A methionine lies among valines and alanines on a largely helical face of the large ribosomal subunit protein uL18c from Bathycoccaceae. That face is the target site for a 67-residue minibinder, which meets it with two helices.

Target sequence: MTPKEAKRQQRHRKIRSKISGSSERPRISVYRSNQHVYVQVIDDENQKTIAALGTMSASVKAVIGSEEWKGKTVESAEQVGKMLGAVCVEKGITQAVFDRGGFLYHGRVKAIADGARAAGVAM

Starting binder sequence: DEEDEEEEAEDAEILMAFIKYLLRQLIKLAKKAKTSKDSKKIAKEIAKLARKLLRVMLRFIKIIRRQ

A model of the two together, with the target as the first chain:
Amino acid sequence: MTPKEAKRQQRHRKIRSKISGSSERPRISVYRSNQHVYVQVIDDENQKTIAALGTMSASVKAVIGSEEWKGKTVESAEQVGKMLGAVCVEKGITQAVFDRGGFLYHGRVKAIADGARAAGVAM
Amino acid sequence: DEEDEEEEAEDAEILMAFIKYLLRQLIKLAKKAKTSKDSKKIAKEIAKLARKLLRVMLRFIKIIRRQ
């Protein structure tokens, strides 16, 4: 494990000490690599992943299209956020706690949150 | 195999949720176009969303036909 990843994980452990998801207000947790984003909706009370989606997912690739298939862009991250939010709303989830995963809240990480809000998930 | 079938079912669920979302957005834009002075700009937004909806629906249909 690289020193950068170890430091991110340490920041994430601190975040998790303050943030927990519930069935009614689950946790949206993000992971960001240089090439991709991955996001999960987690019910920490039941230790269950309600939904998961990322720029590597076939469904996301289908929505973005081959020309714009770049998992590293803010636009792709916003699209992932919108799709995740749509899934949440379909499952009756209209509020969530955002977990930035030990990353800074900007760029692709912020775009995921913005997309989910646009789809109807309060954070 | 079983893992591939489960992934396709999850993809279909995600695509259906997003189709419903896009339809809601189109309805909102259509209502806005009835009362807005910027009807040409809104029409362009509707066309863009309609093209995305068509692409997503075709992918959804492809998945369902293979199940």

Every verdict on binding here comes from a prediction, as does every structure, and nothing is measured. Each design mutates the parent, the best binder so far, and replaces it only if predicted to bind better.

Binder Glu13 forms a salt bridge with target Lys91, and binder Leu15 rests on target Ser59. Do E13D and L15F together leave binding unchanged?

Result: No, predicted binding goes down. The design has no reliable modelled position on the target, so contacts cannot explain the loss or separate the two mutations.

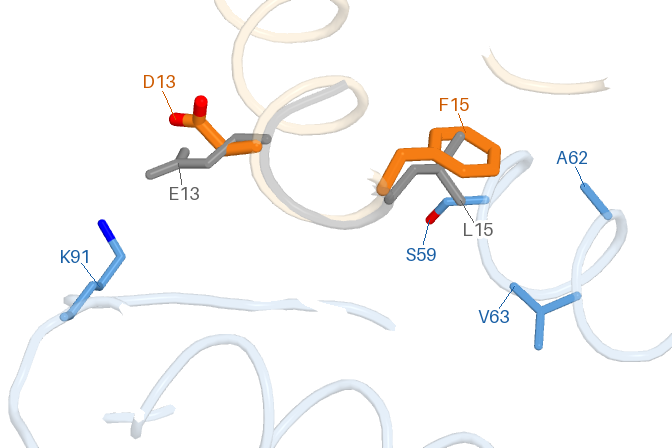
L15F and E13D near target Ser59 and Lys91, with old side chains gray, new ones orange and target residues blue. Each close-up shows one of several predicted models, with close polar atoms joined by dashes; the text counts only contacts that most of the models share.

Binder Glu10, in the first helix, has no lasting contact with the target. Which word fits binding with E10M: stronger or weaker?

Result: Stronger, by prediction, and this design becomes the parent. Met10 lies against target Ala51, while binder Asp11 gains a hydrogen bond to target Ser59 and binder Ile14 reaches target Met83. The benefit may come from the added packing, or from removing a charge beside a nonpolar strand.

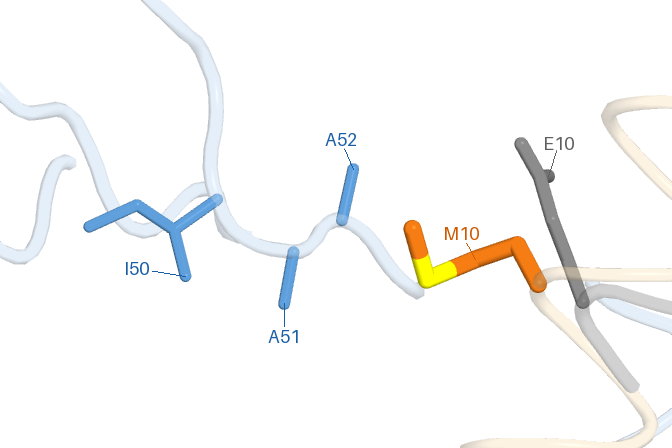
E10M beside target Ile50, Ala51 and Ala52.

Binder Phe18 sits against target Val63, Lys82 and Met83. Is F18Y worth making?

Result: Not for binding in this parent, as no change is expected. Tyr18 keeps Val63 and Met83 and hydrogen-bonds to target Gln79, but leaves Lys82. The gain and loss may cancel, and the parent keeps Phe18.

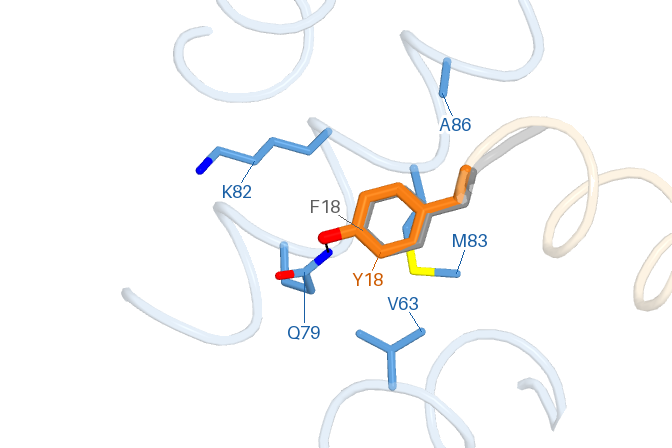
F18Y among target Val63, Gln79, Lys82 and Met83.

In the current parent, Arg55 of the second helix only grazes target Val63. Is binding worse or better with R55N?

Result: Neither; predicted binding is about the same. Asn55 makes no consistent contact, and shortening a side chain so loosely engaged in this parent probably costs little.

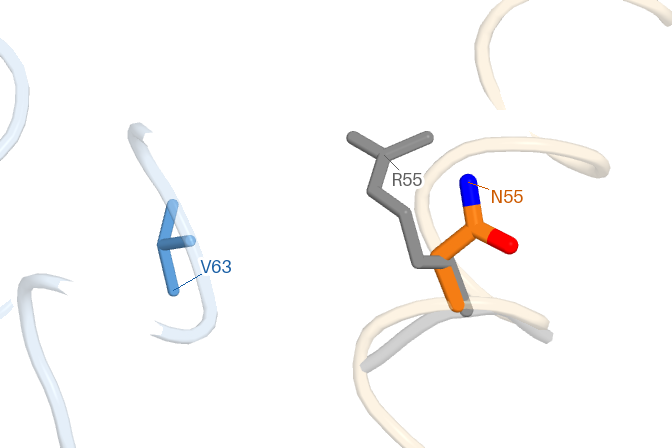
R55N near target Val63.

Binder Glu13 pairs with target Lys91, while binder Lys20 lies along target Glu90 and forms a salt bridge with it. How do E13I and K20W change affinity?

Result: They are predicted to lower it. Ile13 hardly reaches Lys91, and Trp20 touches Glu90 with no charge to offer. Binder Arg24 picks up a salt bridge to Glu90, apparently too little to offset losing both original pairs. The cost of each mutation alone is unknown.

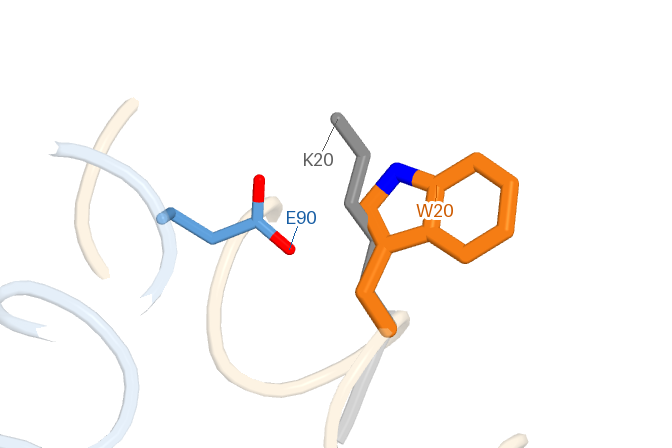
K20W next to target Glu90.

Binder Lys52 brushes target Val63 and Gln79. May I ask whether K52E reduces the binder's hold on the target?

Result: Yes, the predicted hold is reduced. Glu52 does form a hydrogen bond to Gln79, so the contacts do not explain the drop. One possibility is that a negative charge is unwelcome on a side of the site that includes target Glu68 and Glu75.

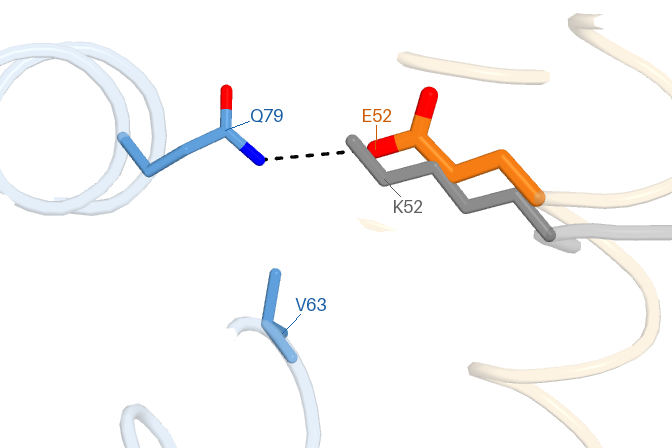
K52E with target Val63 and Gln79.

The ring of binder Phe18 covers target Val63, Lys82 and Met83. Does F18T leave binding unchanged?

Result: No, computed binding goes down. Thr18 only skims target Met83 and Ala86. Binder Asp11 and Ile14 lose their packing against target Ser59, although binder Lys52 settles onto Val63. A small, branched side chain probably cannot span the surface that an aromatic ring covers.

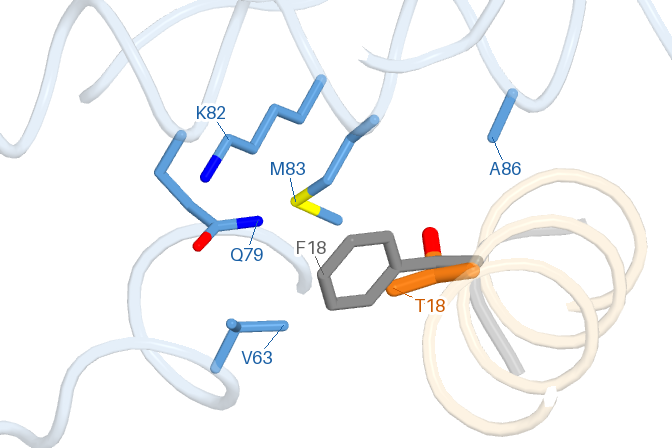
F18T facing target Val63, Lys82, Met83 and Ala86.

Binder Lys20 meets target Glu90 through both packing and a salt bridge. Is the K20R design stronger or weaker?

Result: Neither; the two are predicted to be about equal, and Lys20 stays. Arg20 makes the same kinds of contact with Glu90, suggesting that either long, positive side chain serves here.

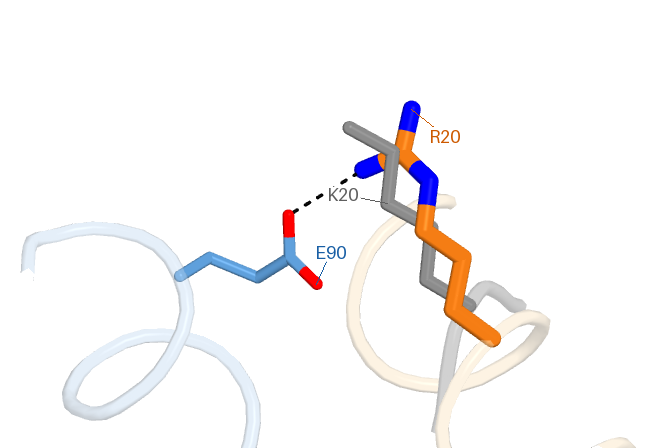
K20R alongside target Glu90.

Binder Ile14 nestles among target Leu53, Ser59, Met83 and Val87, and binder Arg55 lightly touches target Val63. Are I14H and R55Q worth making?

Result: Probably not; binding is predicted to fall. His14 retains only Leu53 and Val87, and binder Met10 leaves target Ala51. Gln55 gains a hydrogen bond to the backbone of target Ala62. A polar ring in a hydrophobic patch is the likelier cause, though neither mutation is tested alone.

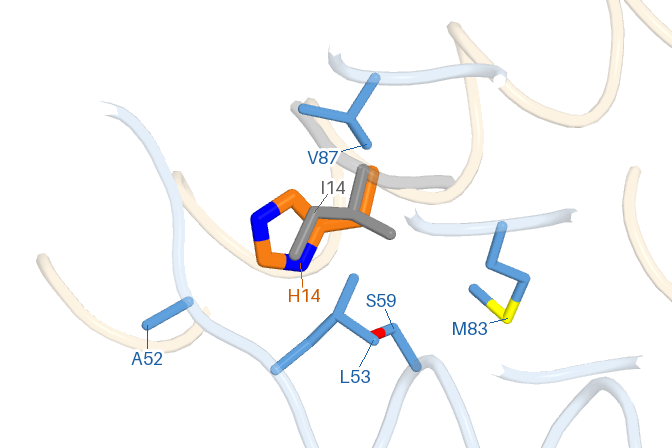
I14H among target Leu53, Ser59, Met83 and Val87.

Binder Met10 rests on target Ala51, and binder Arg24 just reaches target Val89. Is binding worse or better with M10Q and R24N?

Result: Neither; it is essentially unchanged in the prediction, and the parent stays. Neither Gln10 nor Asn24 keeps a stable contact. The Ala51 contact therefore looks dispensable, hinting that E10M helps more by removing glutamate than by adding methionine, although R24N clouds the comparison.

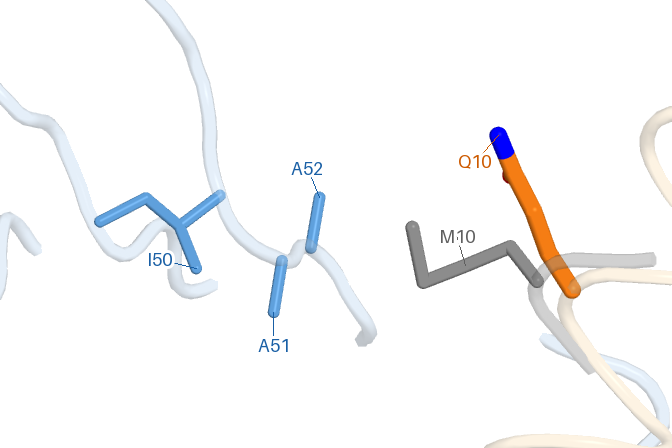
M10Q beside target Ile50, Ala51 and Ala52.

Binder Glu13 bridges to target Lys91, and binder Ala17 fits against target Ala86, Val87 and Glu90. What do E13D and A17S do to affinity?

Result: They are expected to lower it. Asp13 loses the salt bridge and Ser17 loses Ala86. Binder Met10 also comes off target Ala51, and binder Ile14 off target Met83. Aspartate may be too short to reach the lysine, and serine too polar for its snug position. Both designs containing E13D fare worse, but each carries a second mutation.

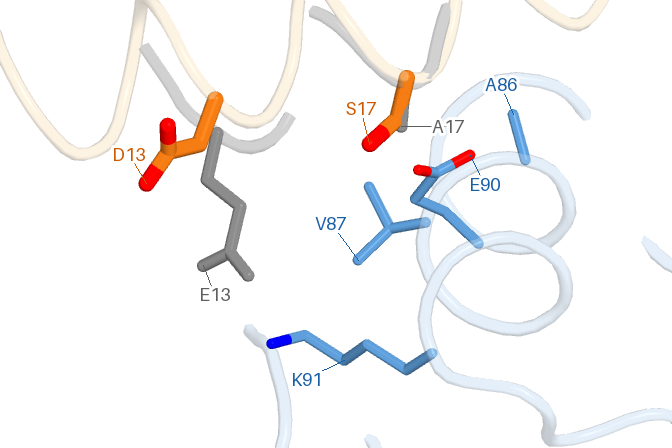
A17S and E13D opposite target Ala86, Val87, Glu90 and Lys91.

Binder Asp11 touches target Ala58 and Ser59, hydrogen-bonding to the serine's side chain and backbone, while binder Met16 has no regular target contact. Would you mind telling me whether D11E and M16K loosen the hold?

Result: They do not; the predicted hold becomes firmer, and both mutations pass into the parent. Glu11 still touches and hydrogen-bonds to Ser59, and binder Arg59 now does the same. Binder Lys52 gains packing against target Val63, while binder Ile14 leaves Ser59. The longer glutamate may let the second helix settle closer, but an indirect effect of Lys16 cannot be excluded.

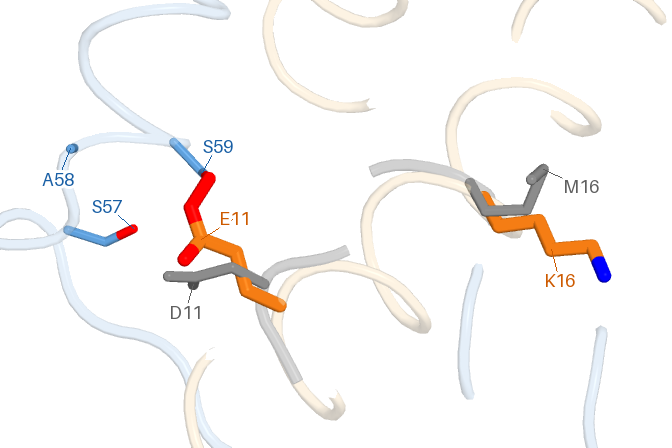
D11E and M16K, shown with target Ser57, Ala58 and Ser59.

In this parent, Phe18 contacts target Lys82 and Met83. Binder Arg59 lies against target Ser59 and Ala62 and hydrogen-bonds to the serine. Is it worth combining F18Y and R59M?

Result: Not for binding; no change is expected, and neither mutation is kept. Tyr18 touches target Gln79 and Met83 and hydrogen-bonds to Gln79. Met59 gives up the arginine's hydrogen bond but spreads over target Ala58, Ser59 and Ala62. Packing may substitute for the polar contact, or the two mutations may offset each other.

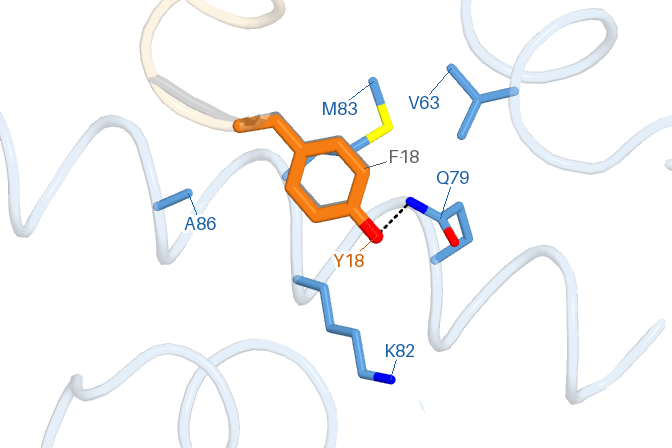
F18Y near target Gln79, Lys82 and Met83.

Binder Glu11 hydrogen-bonds to target Ser59, while binder Lys52 leans on target Val63 and hydrogen-bonds to target Gln79. Which describes binding with E11S and K52P: stronger or weaker?

Result: Much weaker, according to the prediction. Ser11 scarcely meets Ser59, Pro52 holds no contact, and binder Arg59 loses its grip on Ser59. Proline lacks the backbone hydrogen that helices rely on and may distort the second helix, while serine may be too short to replace glutamate. Either or both could account for the large drop.

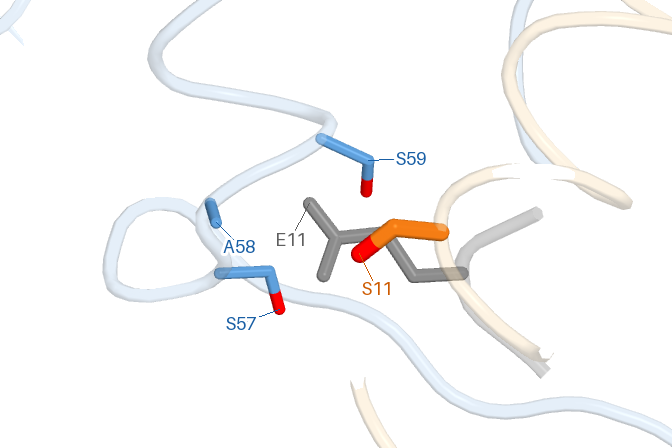
E11S next to target Ser57, Ala58 and Ser59.

Binder Arg55 now hydrogen-bonds to the backbone of target Ala62, Val63 and Ile64, and lies against target Gly65. Is binding worse or better with R55N in this parent?

Result: Worse, as modelled. Asn55 makes only glancing contact with Ala62 and Val63, and binder Arg59 again lets go of target Ser59. The same mutation is neutral in the earlier parent, where Arg55 is hardly engaged. Arginine's reach and hydrogen-bond donors seem to matter once they meet the backbone at the end of this target helix.

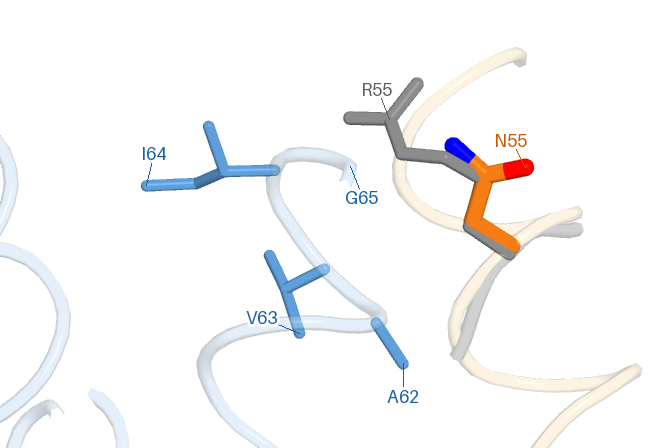
R55N beside target Ala62, Val63, Ile64 and Gly65.

Binder Ile14 fits against target Leu53, Met83 and Val87, and binder Leu15 against target Ser59. How do I14W and L15S affect affinity?

Result: They are predicted to lower it sharply. Trp14 leaves the isoleucine's patch for target Ser59, Val60 and Val63, and Ser15 makes no lasting contact. Binder Met10 slides from target Ala51 to Ala52, while binder Lys52 and Arg59 lose target Val63 and Ala62, respectively. Tryptophan is probably too bulky for the patch and shifts the interface, though losing Leu15 may contribute.

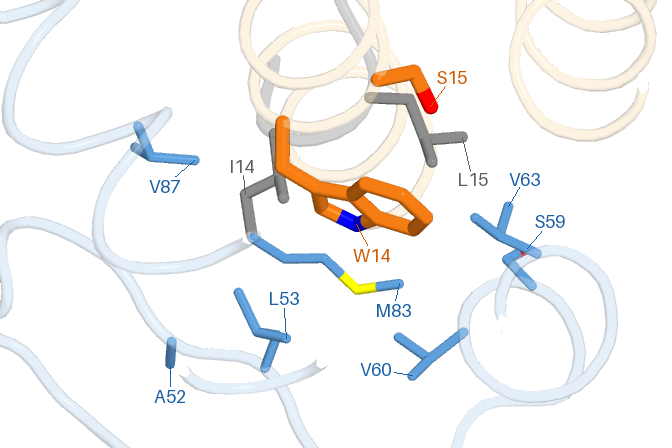
I14W and L15S amid target Leu53, Ser59, Val60, Val63, Met83 and Val87.

Binder Glu8 has no consistent partner on the target. Does E8D leave binding unchanged?

Result: Yes, predicted binding is about the same, and Glu8 stays. Asp8 also finds no partner, and a swap that preserves charge away from the interface presumably has little to disturb.

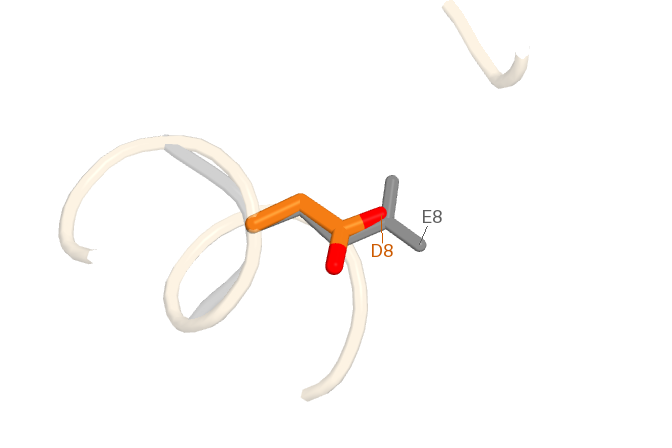
E8D, with no target residue close enough to be drawn.

Binder Phe18 presses on target Lys82 and Met83, and binder Val56 on target Val63. What about F18Y with V56A: worth it?

Result: Probably, yes. A gain in binding is predicted, and both mutations are kept. Tyr18 contacts target Val63, Met83 and Ala86 and hydrogen-bonds to target Gln79. Ala56 only grazes Val63, but binder Arg55 now lies against both Ala62 and Val63 of the target. Since F18Y brings no gain in its other two designs, the smaller residue at 56 may give the tyrosine and arginine room to settle. V56A is never tested alone, so that cooperation remains an inference.

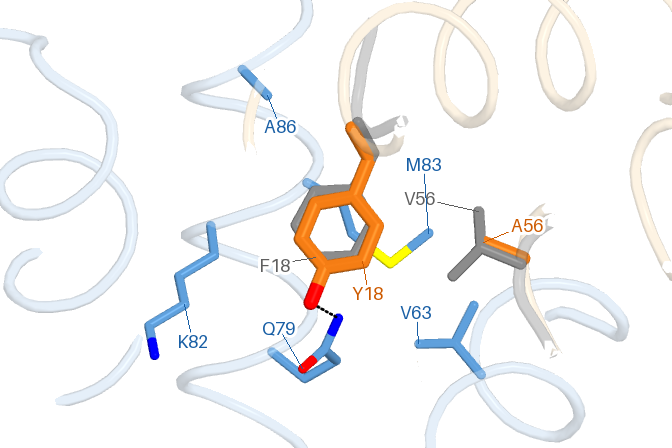
F18Y and V56A around target Val63, Gln79, Met83 and Ala86.

Which design is best overall? It is this last one, carrying E10M, D11E, M16K, F18Y and V56A. It is predicted to bind far better than the starting binder, and its interface is modelled with confidence.

Final binder sequence: DEEDEEEEAMEAEILKAYIKYLLRQLIKLAKKAKTSKDSKKIAKEIAKLARKLLRAMLRFIKIIRRQ

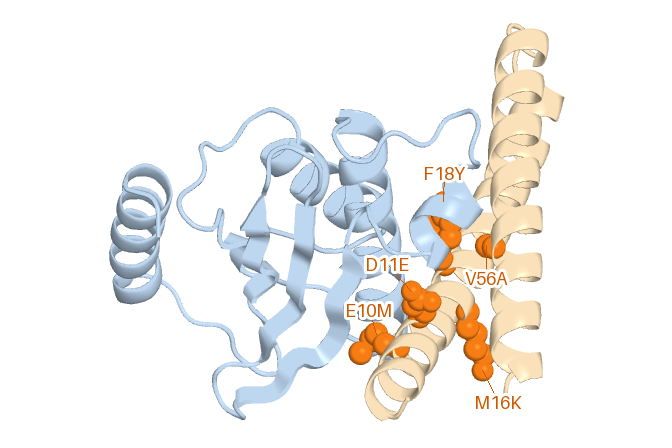
The whole final complex, with the target pale blue, the binder pale orange and side chains that differ from the start as orange spheres.

What does this target want from a binder? The predictions favor a nonpolar core on the binder's first helix. That means a medium-sized aliphatic residue at 14 for target Leu53, Met83 and Val87, a small alanine at 17, and an aromatic ring at 18 over target Met83. Tyrosine at 18 reaches target Gln79 and does best alongside alanine at binder position 56. Binder Leu15 and Tyr21 extend the packing, though Tyr21 is never varied.

Around that core, they favor glutamate at 13 for target Lys91, lysine or arginine at 20 for target Glu90, and an uncharged residue at 10. Glutamate at 11, which arrives together with Lys16, hydrogen-bonds to target Ser57 and Ser59. On the second helix, they favor lysine at 52 for target Val63 and Gln79, arginine at 55 for the target backbone at Val63 and Ile64, and a long side chain at 59.

The predictions disfavor threonine at 18 and glutamate at 52. On the less certain evidence of paired mutations, they also argue against a polar or oversized ring at 14, serine at 11, 15 or 17, proline at 52, and giving up the salt bridges at 13 and 20.